Substitutions in a minibinder against a Pseudomonadota replication protein

The target was a replication protein from Pseudomonadota, possibly a single domain of it.

Target sequence: MRDYAKVSPRFWLGETGRELRKAGAEAQVVAFYLMTSPHANMLGLYYLPVLYLAHETGLGLEGASKGLKRAVEAGFCSYDHDAEMVWVHEMAAWQVGETLKPGDNRCAGVRNEYASLPENAFLSAFYDRYKTDFHLDVEAE

Starting 63-residue minibinder: VDAEVTPEEARLIAARPGRHRSTDPNGRPRRRRFSEATYAREYQYIIDNPDLRRDLLAQLRAR

This is the structural model for those sequences.
């Protein structure tokens, strides 16, 4: 578990922050929880059953489900109900960096973390979003 | 070990959806199992949180 998580103050000022304000307080609590969750990884694509979210936020199952749905609609994240995986779309950029040089030691760490992910609907989308920034294809299939 | 967790409950917790294997038609394993470290961490989290554990077990038993 990480000792802390990085959250940019600009989160509140961008388009996603504005959309979350429109979506309501439950969506904002869920979004902030997802960025700081003890279950998160450096990629922001991680296993999080809705029951965990409900217990950790105190929203209850209905409130957590509604907040998560609204956060998805606001464009903050995506959720795979079958795999119980959440993808916070920009979290890898916030936690690792927006772009890494090909020789950056962190590229191997990112590739290893991605390779360890359980099956979920967002593997291809994550790869497409970050392939160039993190050089995910160096040990290409 | 939590003395309040039965062997059946421990098995239900351990068999959560994120642990399912899949194979393609040629028998080759698909990517995607939890690592043993991830499995152990998730299991311990559930054991340590009785209210969450009760709700989770209710969901798993309804399957």

All structures and effects below come from computational prediction and scoring of the interface, and none was confirmed by experiment.

The first mutant, Arg16→Tyr + Pro25→Ala, was superior to the starting design by the score and became the current lead. The starting binder could not be placed reliably on the target, so there were no old contacts to compare. Tyr16, in binder helix 1, lay against target Pro49 and hydrogen-bonded to target Glu84, while Ala25 sat in a loop without a lasting contact. A ring bearing a hydroxyl suits such a mixed nonpolar and acidic patch, but removing the loop proline may also have contributed.

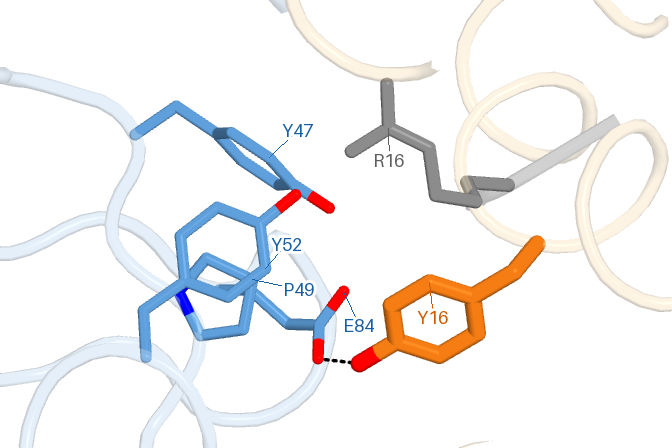
Arg16→Tyr, with the old side chain in gray, the new one in orange, and target Tyr47, Pro49, Tyr52 and Glu84 in blue. Only one of the repeated predictions is pictured each time, with dashes for its possible hydrogen bonds; a bond that most other predictions lack is treated as absent in the text.

Arg19→Ser left predicted binding essentially unchanged and was not kept. The helix 1 arginine had formed a salt bridge with target Glu84, whereas the short serine made no persistent contact. The backbone of binder Ala25 gained a hydrogen bond to target Asp82, which may have offset the loss.

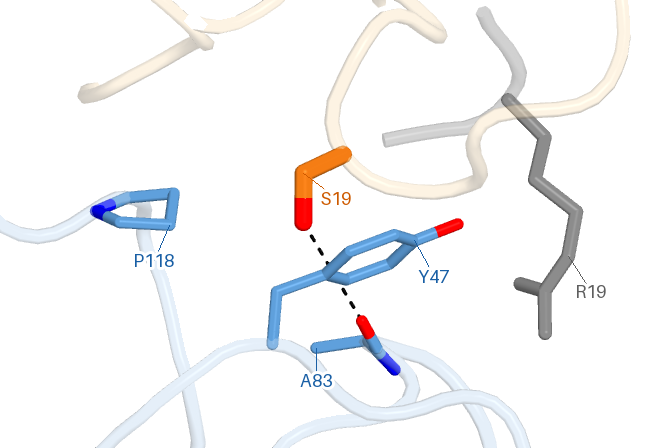
Arg19→Ser, shown with target Tyr47, Ala83 and Pro118.

Arg32→Gln + Glu42→Pro was predicted to destabilize the complex greatly and was discarded. In the current lead, loop residue Arg32 hydrogen-bonded to the target backbone at Tyr114, Ala115 and Leu117 and nestled against Ala115, Pro118, Glu119 and Leu123. Glu42, in binder helix 2, touched target Tyr47 and hydrogen-bonded to target Tyr52. The mutant had no dependable binding mode. Glutamine lacks arginine's reach and charge, and proline disrupts helices, so either could have been responsible.

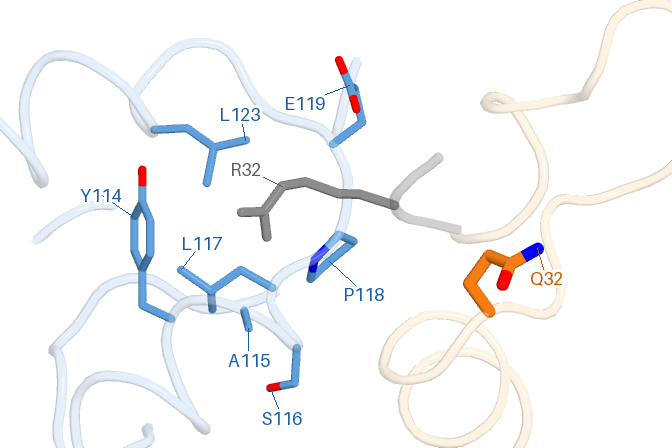
Arg32→Gln, shown with target residues Tyr114 through Glu119 and Leu123.

With Arg33→Gly + Glu42→His, the modelled interface improved greatly, and this mutant became the current lead. Loop residue Arg33 had made no stable contact, but Gly33 formed a main-chain hydrogen bond with the backbone of target Ser116, perhaps because glycine allows conformations that other residues resist. His42 kept the glutamate's contacts and also laid its ring against target Tyr52. Elsewhere, binder Tyr16, Arg19 and His20 gained contacts with target Glu84, Ala83 and Pro118, respectively, while Arg32 lost a backbone hydrogen bond to target Glu119. The contributions of the two substitutions could not be separated.

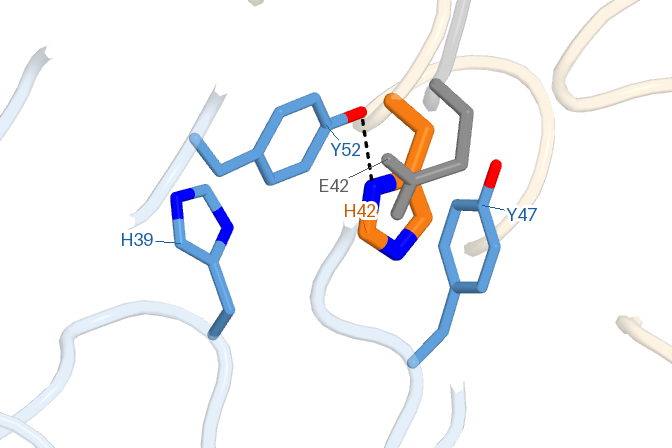
Glu42→His, shown with target His39, Tyr47 and Tyr52.

Phe34→Asp + Tyr45→His reduced predicted binding and was dropped. Phe34, in the binder loop, had rested against target Tyr47 and Pro118, whereas aspartate only grazed Ser116 and Pro118. In helix 2, His45 still contacted target His39 and Tyr52 and hydrogen-bonded to Glu56, but no longer packed against that glutamate. A hydrogen bond to target His55 also passed from binder Asn49 to Asp55. Replacing a ring with a small charged group on a nonpolar patch was a plausible cost, though it was not tested alone.

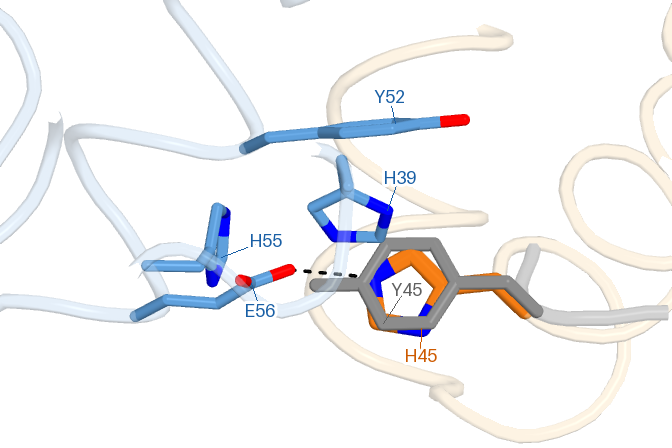
Tyr45→His, shown with target His39, Tyr52, His55 and Glu56.

Phe34→Trp + Tyr45→Phe was inferior by the score, and the current lead stood. Both new rings kept the packing partners of the old ones, but Phe45 had no hydroxyl to bond to target Glu56. Binder Arg32 lost a salt bridge to target Glu119, Gly33 its bond to target Ser116, and His42 its packing against target Tyr52. The bulkier tryptophan may have shifted the loop; in any case, keeping both positions aromatic was not enough.

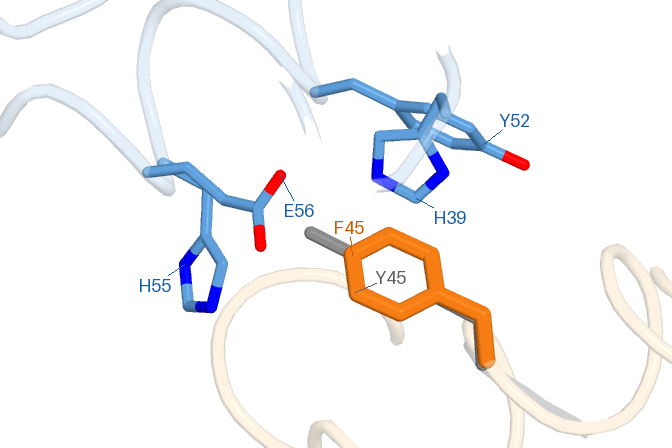
Tyr45→Phe, shown with target His39, Tyr52, His55 and Glu56.

With Pro17→Trp + Arg19→Asn, the modelled interface deteriorated sharply, and neither substitution was kept. In helix 1, Trp17 packed against and hydrogen-bonded to target Tyr47, which proline had only brushed. Asn19, however, gave up the arginine's salt bridge to target Glu84 and its bonds to the backbone of Asp82 and Ala83. Binder His20 also lost contacts with target Ala83 and Pro118, and Arg32 its salt bridge. These losses probably outweighed the new contact, although the bulk of tryptophan could have caused some of them.

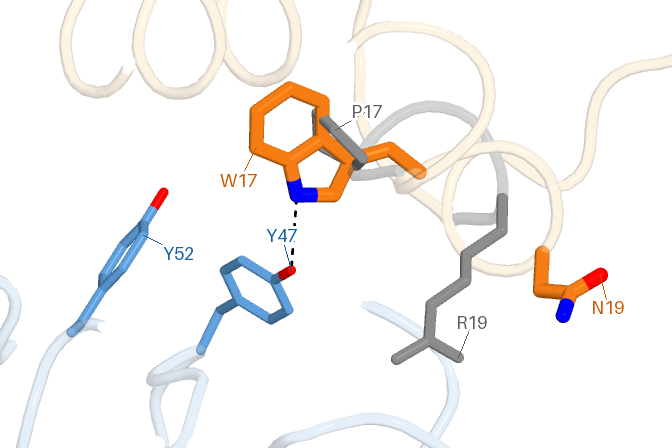
Pro17→Trp + Arg19→Asn, shown with target Tyr47 and Tyr52.

Arg19→Tyr + Arg41→His was predicted to destabilize the complex and was set aside. Tyr19 touched target Tyr47 and hydrogen-bonded to Glu84 and the Ala83 backbone, but a neutral side chain could not preserve the salt bridge. In helix 2, His41 turned a glancing contact with target His39 into a hydrogen bond. The new bonds apparently did not repay the lost charge pair, the lost bond from Gly33 to target Ser116, and reduced packing by binder Tyr16 and His42.

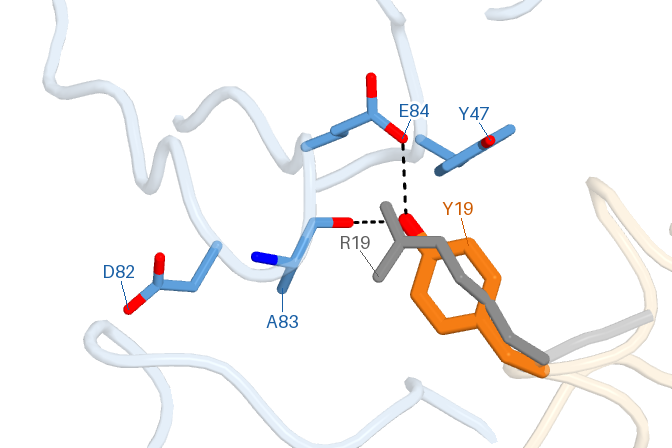
Arg19→Tyr, shown with target Tyr47, Asp82, Ala83 and Glu84.

Pro17→Leu improved predicted binding and was carried forward in the current lead. Leucine settled against the ring of target Tyr47, which proline had hardly reached, and neighboring Tyr16 gained a hydrogen bond to the same residue. Better nonpolar packing and the removal of a proline from helix 1 were both likely benefits. The gain came even though binder Tyr16 left target Pro49, Arg19 lost its bond to target Ala83, and Arg32 lost its salt bridge to target Glu119.

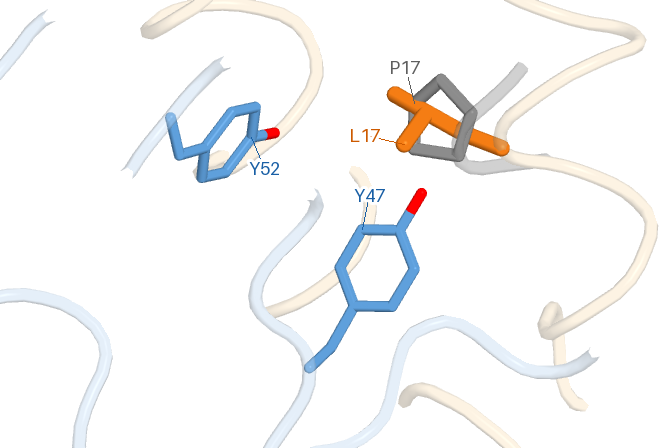
Pro17→Leu, shown with target Tyr47 and Tyr52.

Glu4→Asp + Arg31→Lys scored about level with the current lead and was not adopted. Both loop substitutions preserved charge. Position 4 had no regular partner on the target before or after, and lysine at position 31 skimmed target Ala115 just as arginine had.

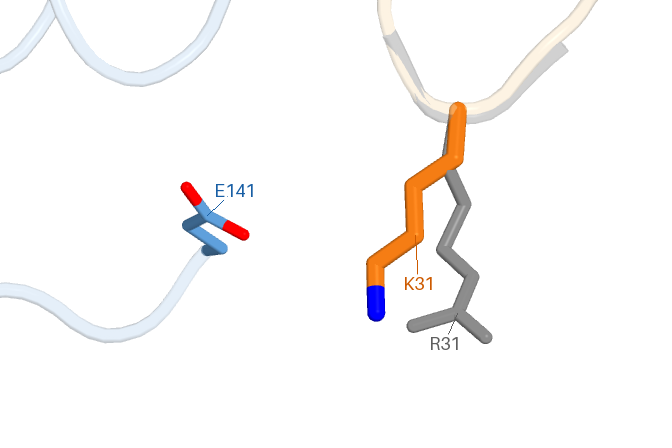
Arg31→Lys, shown with target Glu141.

Asp51→Arg made no appreciable difference to the modelled interface and was left out. The helix 3 aspartate had only a marginal contact with target His55, and arginine had none that persisted, which probably explains why a charge reversal was tolerated.

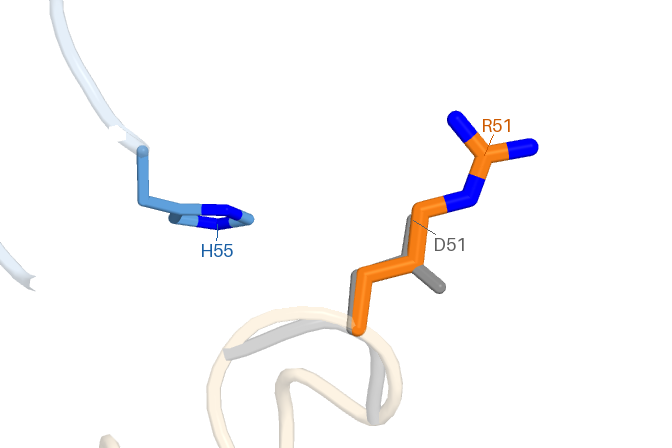
Asp51→Arg, shown with target His55.

Arg31→Lys + Asn49→Thr left predicted binding about the same, so the current lead remained. Lys31 again brushed target Ala115. Loop residue Asn49 had both touched and hydrogen-bonded to target His55, whereas Thr49 held no contact, suggesting that this interaction contributed little.

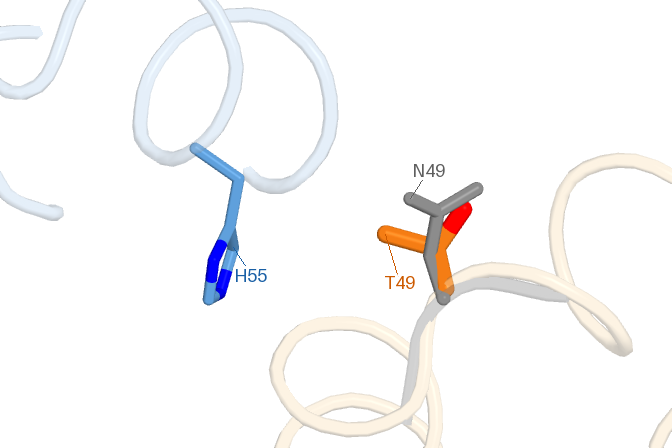
Asn49→Thr in the double mutant, shown with target His55.

Asn49→Thr alone was neutral by the score and was not retained. This time threonine leaned against target His55, though without the asparagine's hydrogen bond. That bond therefore appeared dispensable, as polar contacts often are when water can replace them.

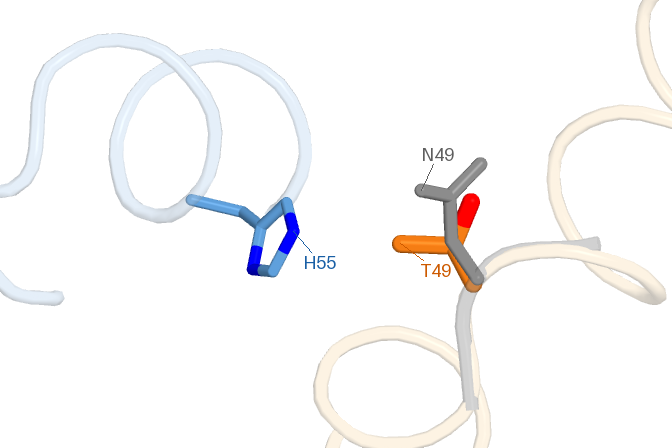
Asn49→Thr as a single substitution, shown with target His55.

Tyr16→Phe + Leu17→Asn greatly reduced predicted binding and was rejected. Without the hydroxyl, Phe16 lost the hydrogen bonds to target Tyr47 and Glu84 and lay against Pro49 instead. Asn17 exchanged leucine's packing against target Tyr47 for a hydrogen bond. Binder His42 also stopped packing against target Tyr52, and the return of the salt bridge from Arg32 to target Glu119 did not compensate. The hydroxyl, the nonpolar contact or both seem to have mattered.

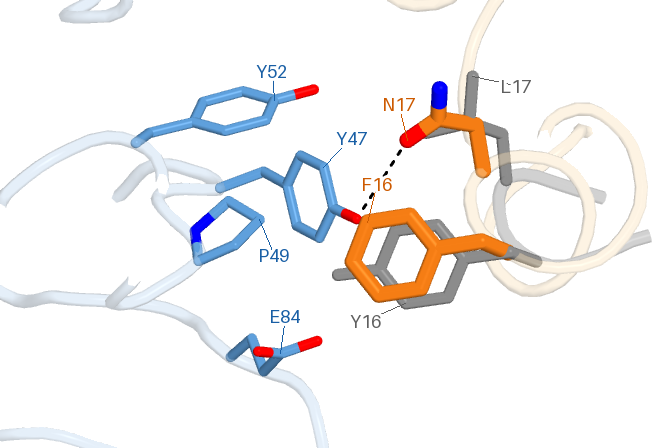
Tyr16→Phe + Leu17→Asn, shown with target Tyr47, Pro49, Tyr52 and Glu84.

Ala3→Gly + Asn49→Thr was predicted neither to stabilize nor to destabilize the complex, and was not kept. Position 3, near the binder's N-terminus, stayed out of the interface, and Thr49 again touched target His55 without a hydrogen bond. Binder Arg32 lost its packing against target Leu117 at no evident cost.

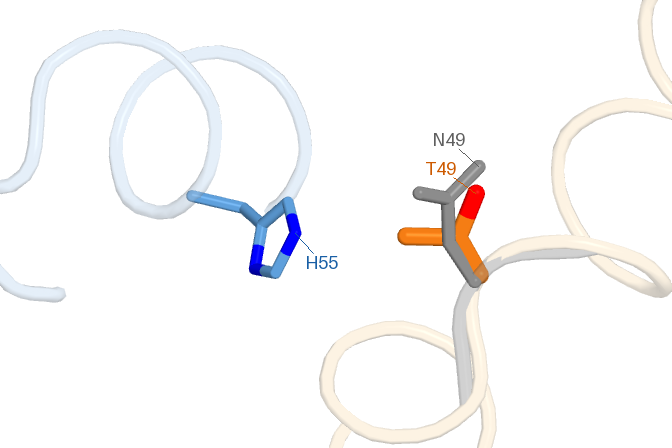
Asn49→Thr, shown beside target His55.

With Arg19→His, the modelled interface deteriorated, so arginine stayed. The shorter, mostly neutral histidine lost the salt bridge to target Glu84 and the hydrogen bond to the Asp82 backbone, and binder Gly33 lost its bond to target Ser116. Serine had also removed the salt bridge, without penalty, in an earlier lead. The value of Arg19 may thus have depended on the surrounding interface, or part of the cost here may have arisen at Gly33.

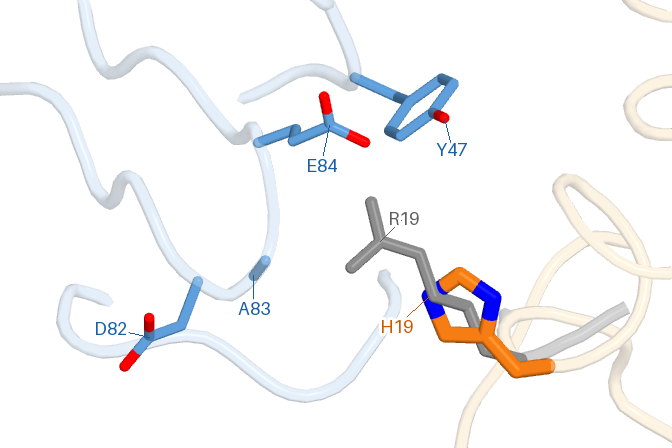
Arg19→His, shown with target Tyr47, Asp82, Ala83 and Glu84.

Glu4→Asp + Asn26→Gln was comparable to the current lead by the score and did not replace it. Neither loop position engaged the target consistently with either side chain. Binder Arg32 again lost its packing against target Leu117 without apparent consequence.

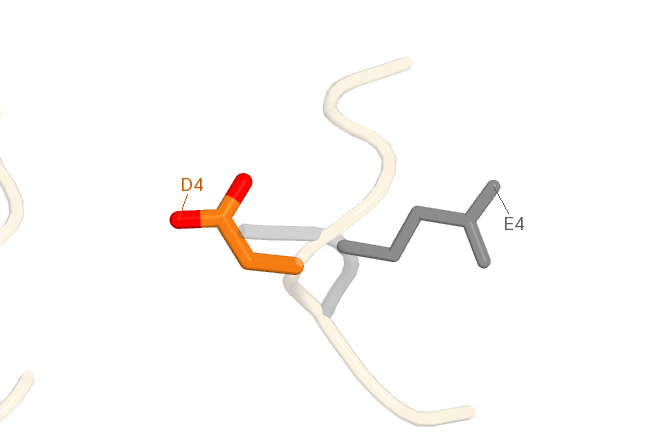
Glu4→Asp, with no target residue near enough to be drawn.

Arg11→Ala + Gln44→Arg left predicted binding effectively unchanged and was not taken forward. These positions, in helices 1 and 2, had no sustained target contact before or after. Binder Tyr45 ceased to pack against target Glu56 but kept its hydrogen bond to it.

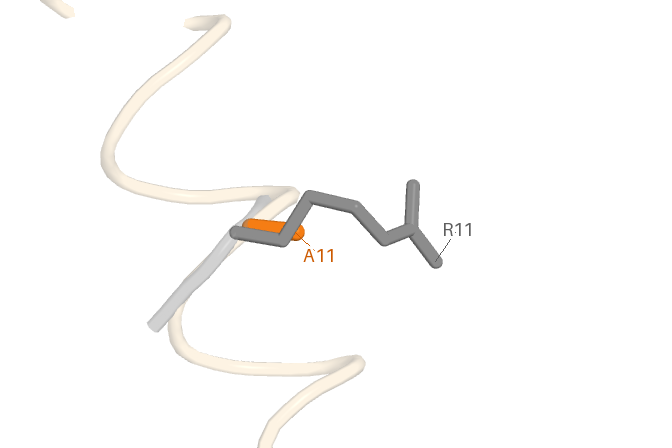
Arg11→Ala, with no target residue near enough to be drawn.

The best design overall carried Arg16→Tyr + Pro17→Leu + Pro25→Ala + Arg33→Gly + Glu42→His. It was far superior to the starting design by the score, and its interface was predicted with confidence.

Final sequence: VDAEVTPEEARLIAAYLGRHRSTDANGRPRRRGFSEATYARHYQYIIDNPDLRRDLLAQLRAR

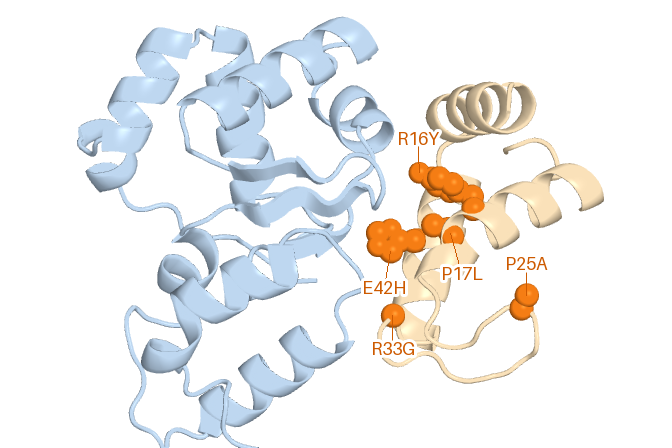
The whole final complex, with the target in pale blue, the binder in pale orange, and side chains that differ from the start as orange spheres.

Taken together, the predictions favored a binder that surrounded target Tyr47 with rings and nonpolar side chains while offering polar partners to target Asp82 through Glu84. In helix 1, this meant a hydroxyl-bearing ring at Tyr16, an aliphatic side chain at Leu17, a long cation at Arg19, and His20 against target Tyr47, Ala83 and Pro118. Leu17 was the only gain isolated by a single substitution. In the binder loop, the favored arrangement had Arg32 bonded to the target backbone at Tyr114, Ala115 and Leu117, a flexible Gly33 paired with target Ser116, and Phe34 against target Tyr47 and Pro118. In helix 2, the polar rings of His42 and Tyr45 combined packing with hydrogen bonds to target Tyr52 and Glu56, respectively. Binder Ile46, Leu52, Asp55, Leu56 and Gln59 covered the target helix bearing Leu51, Tyr52 and His55, but like His20 they were never varied.

The predictions disfavored histidine at binder position 19. They also disfavored paired substitutions that removed the hydroxyl of Tyr16 or Tyr45, put asparagine at 17, replaced Arg19, shortened Arg32, made position 34 charged or bulkier, or placed proline in helix 2, although individual blame remained uncertain. The substitutions tried at positions 3, 4, 11, 26, 31, 44, 49 and 51 made little difference to predicted binding.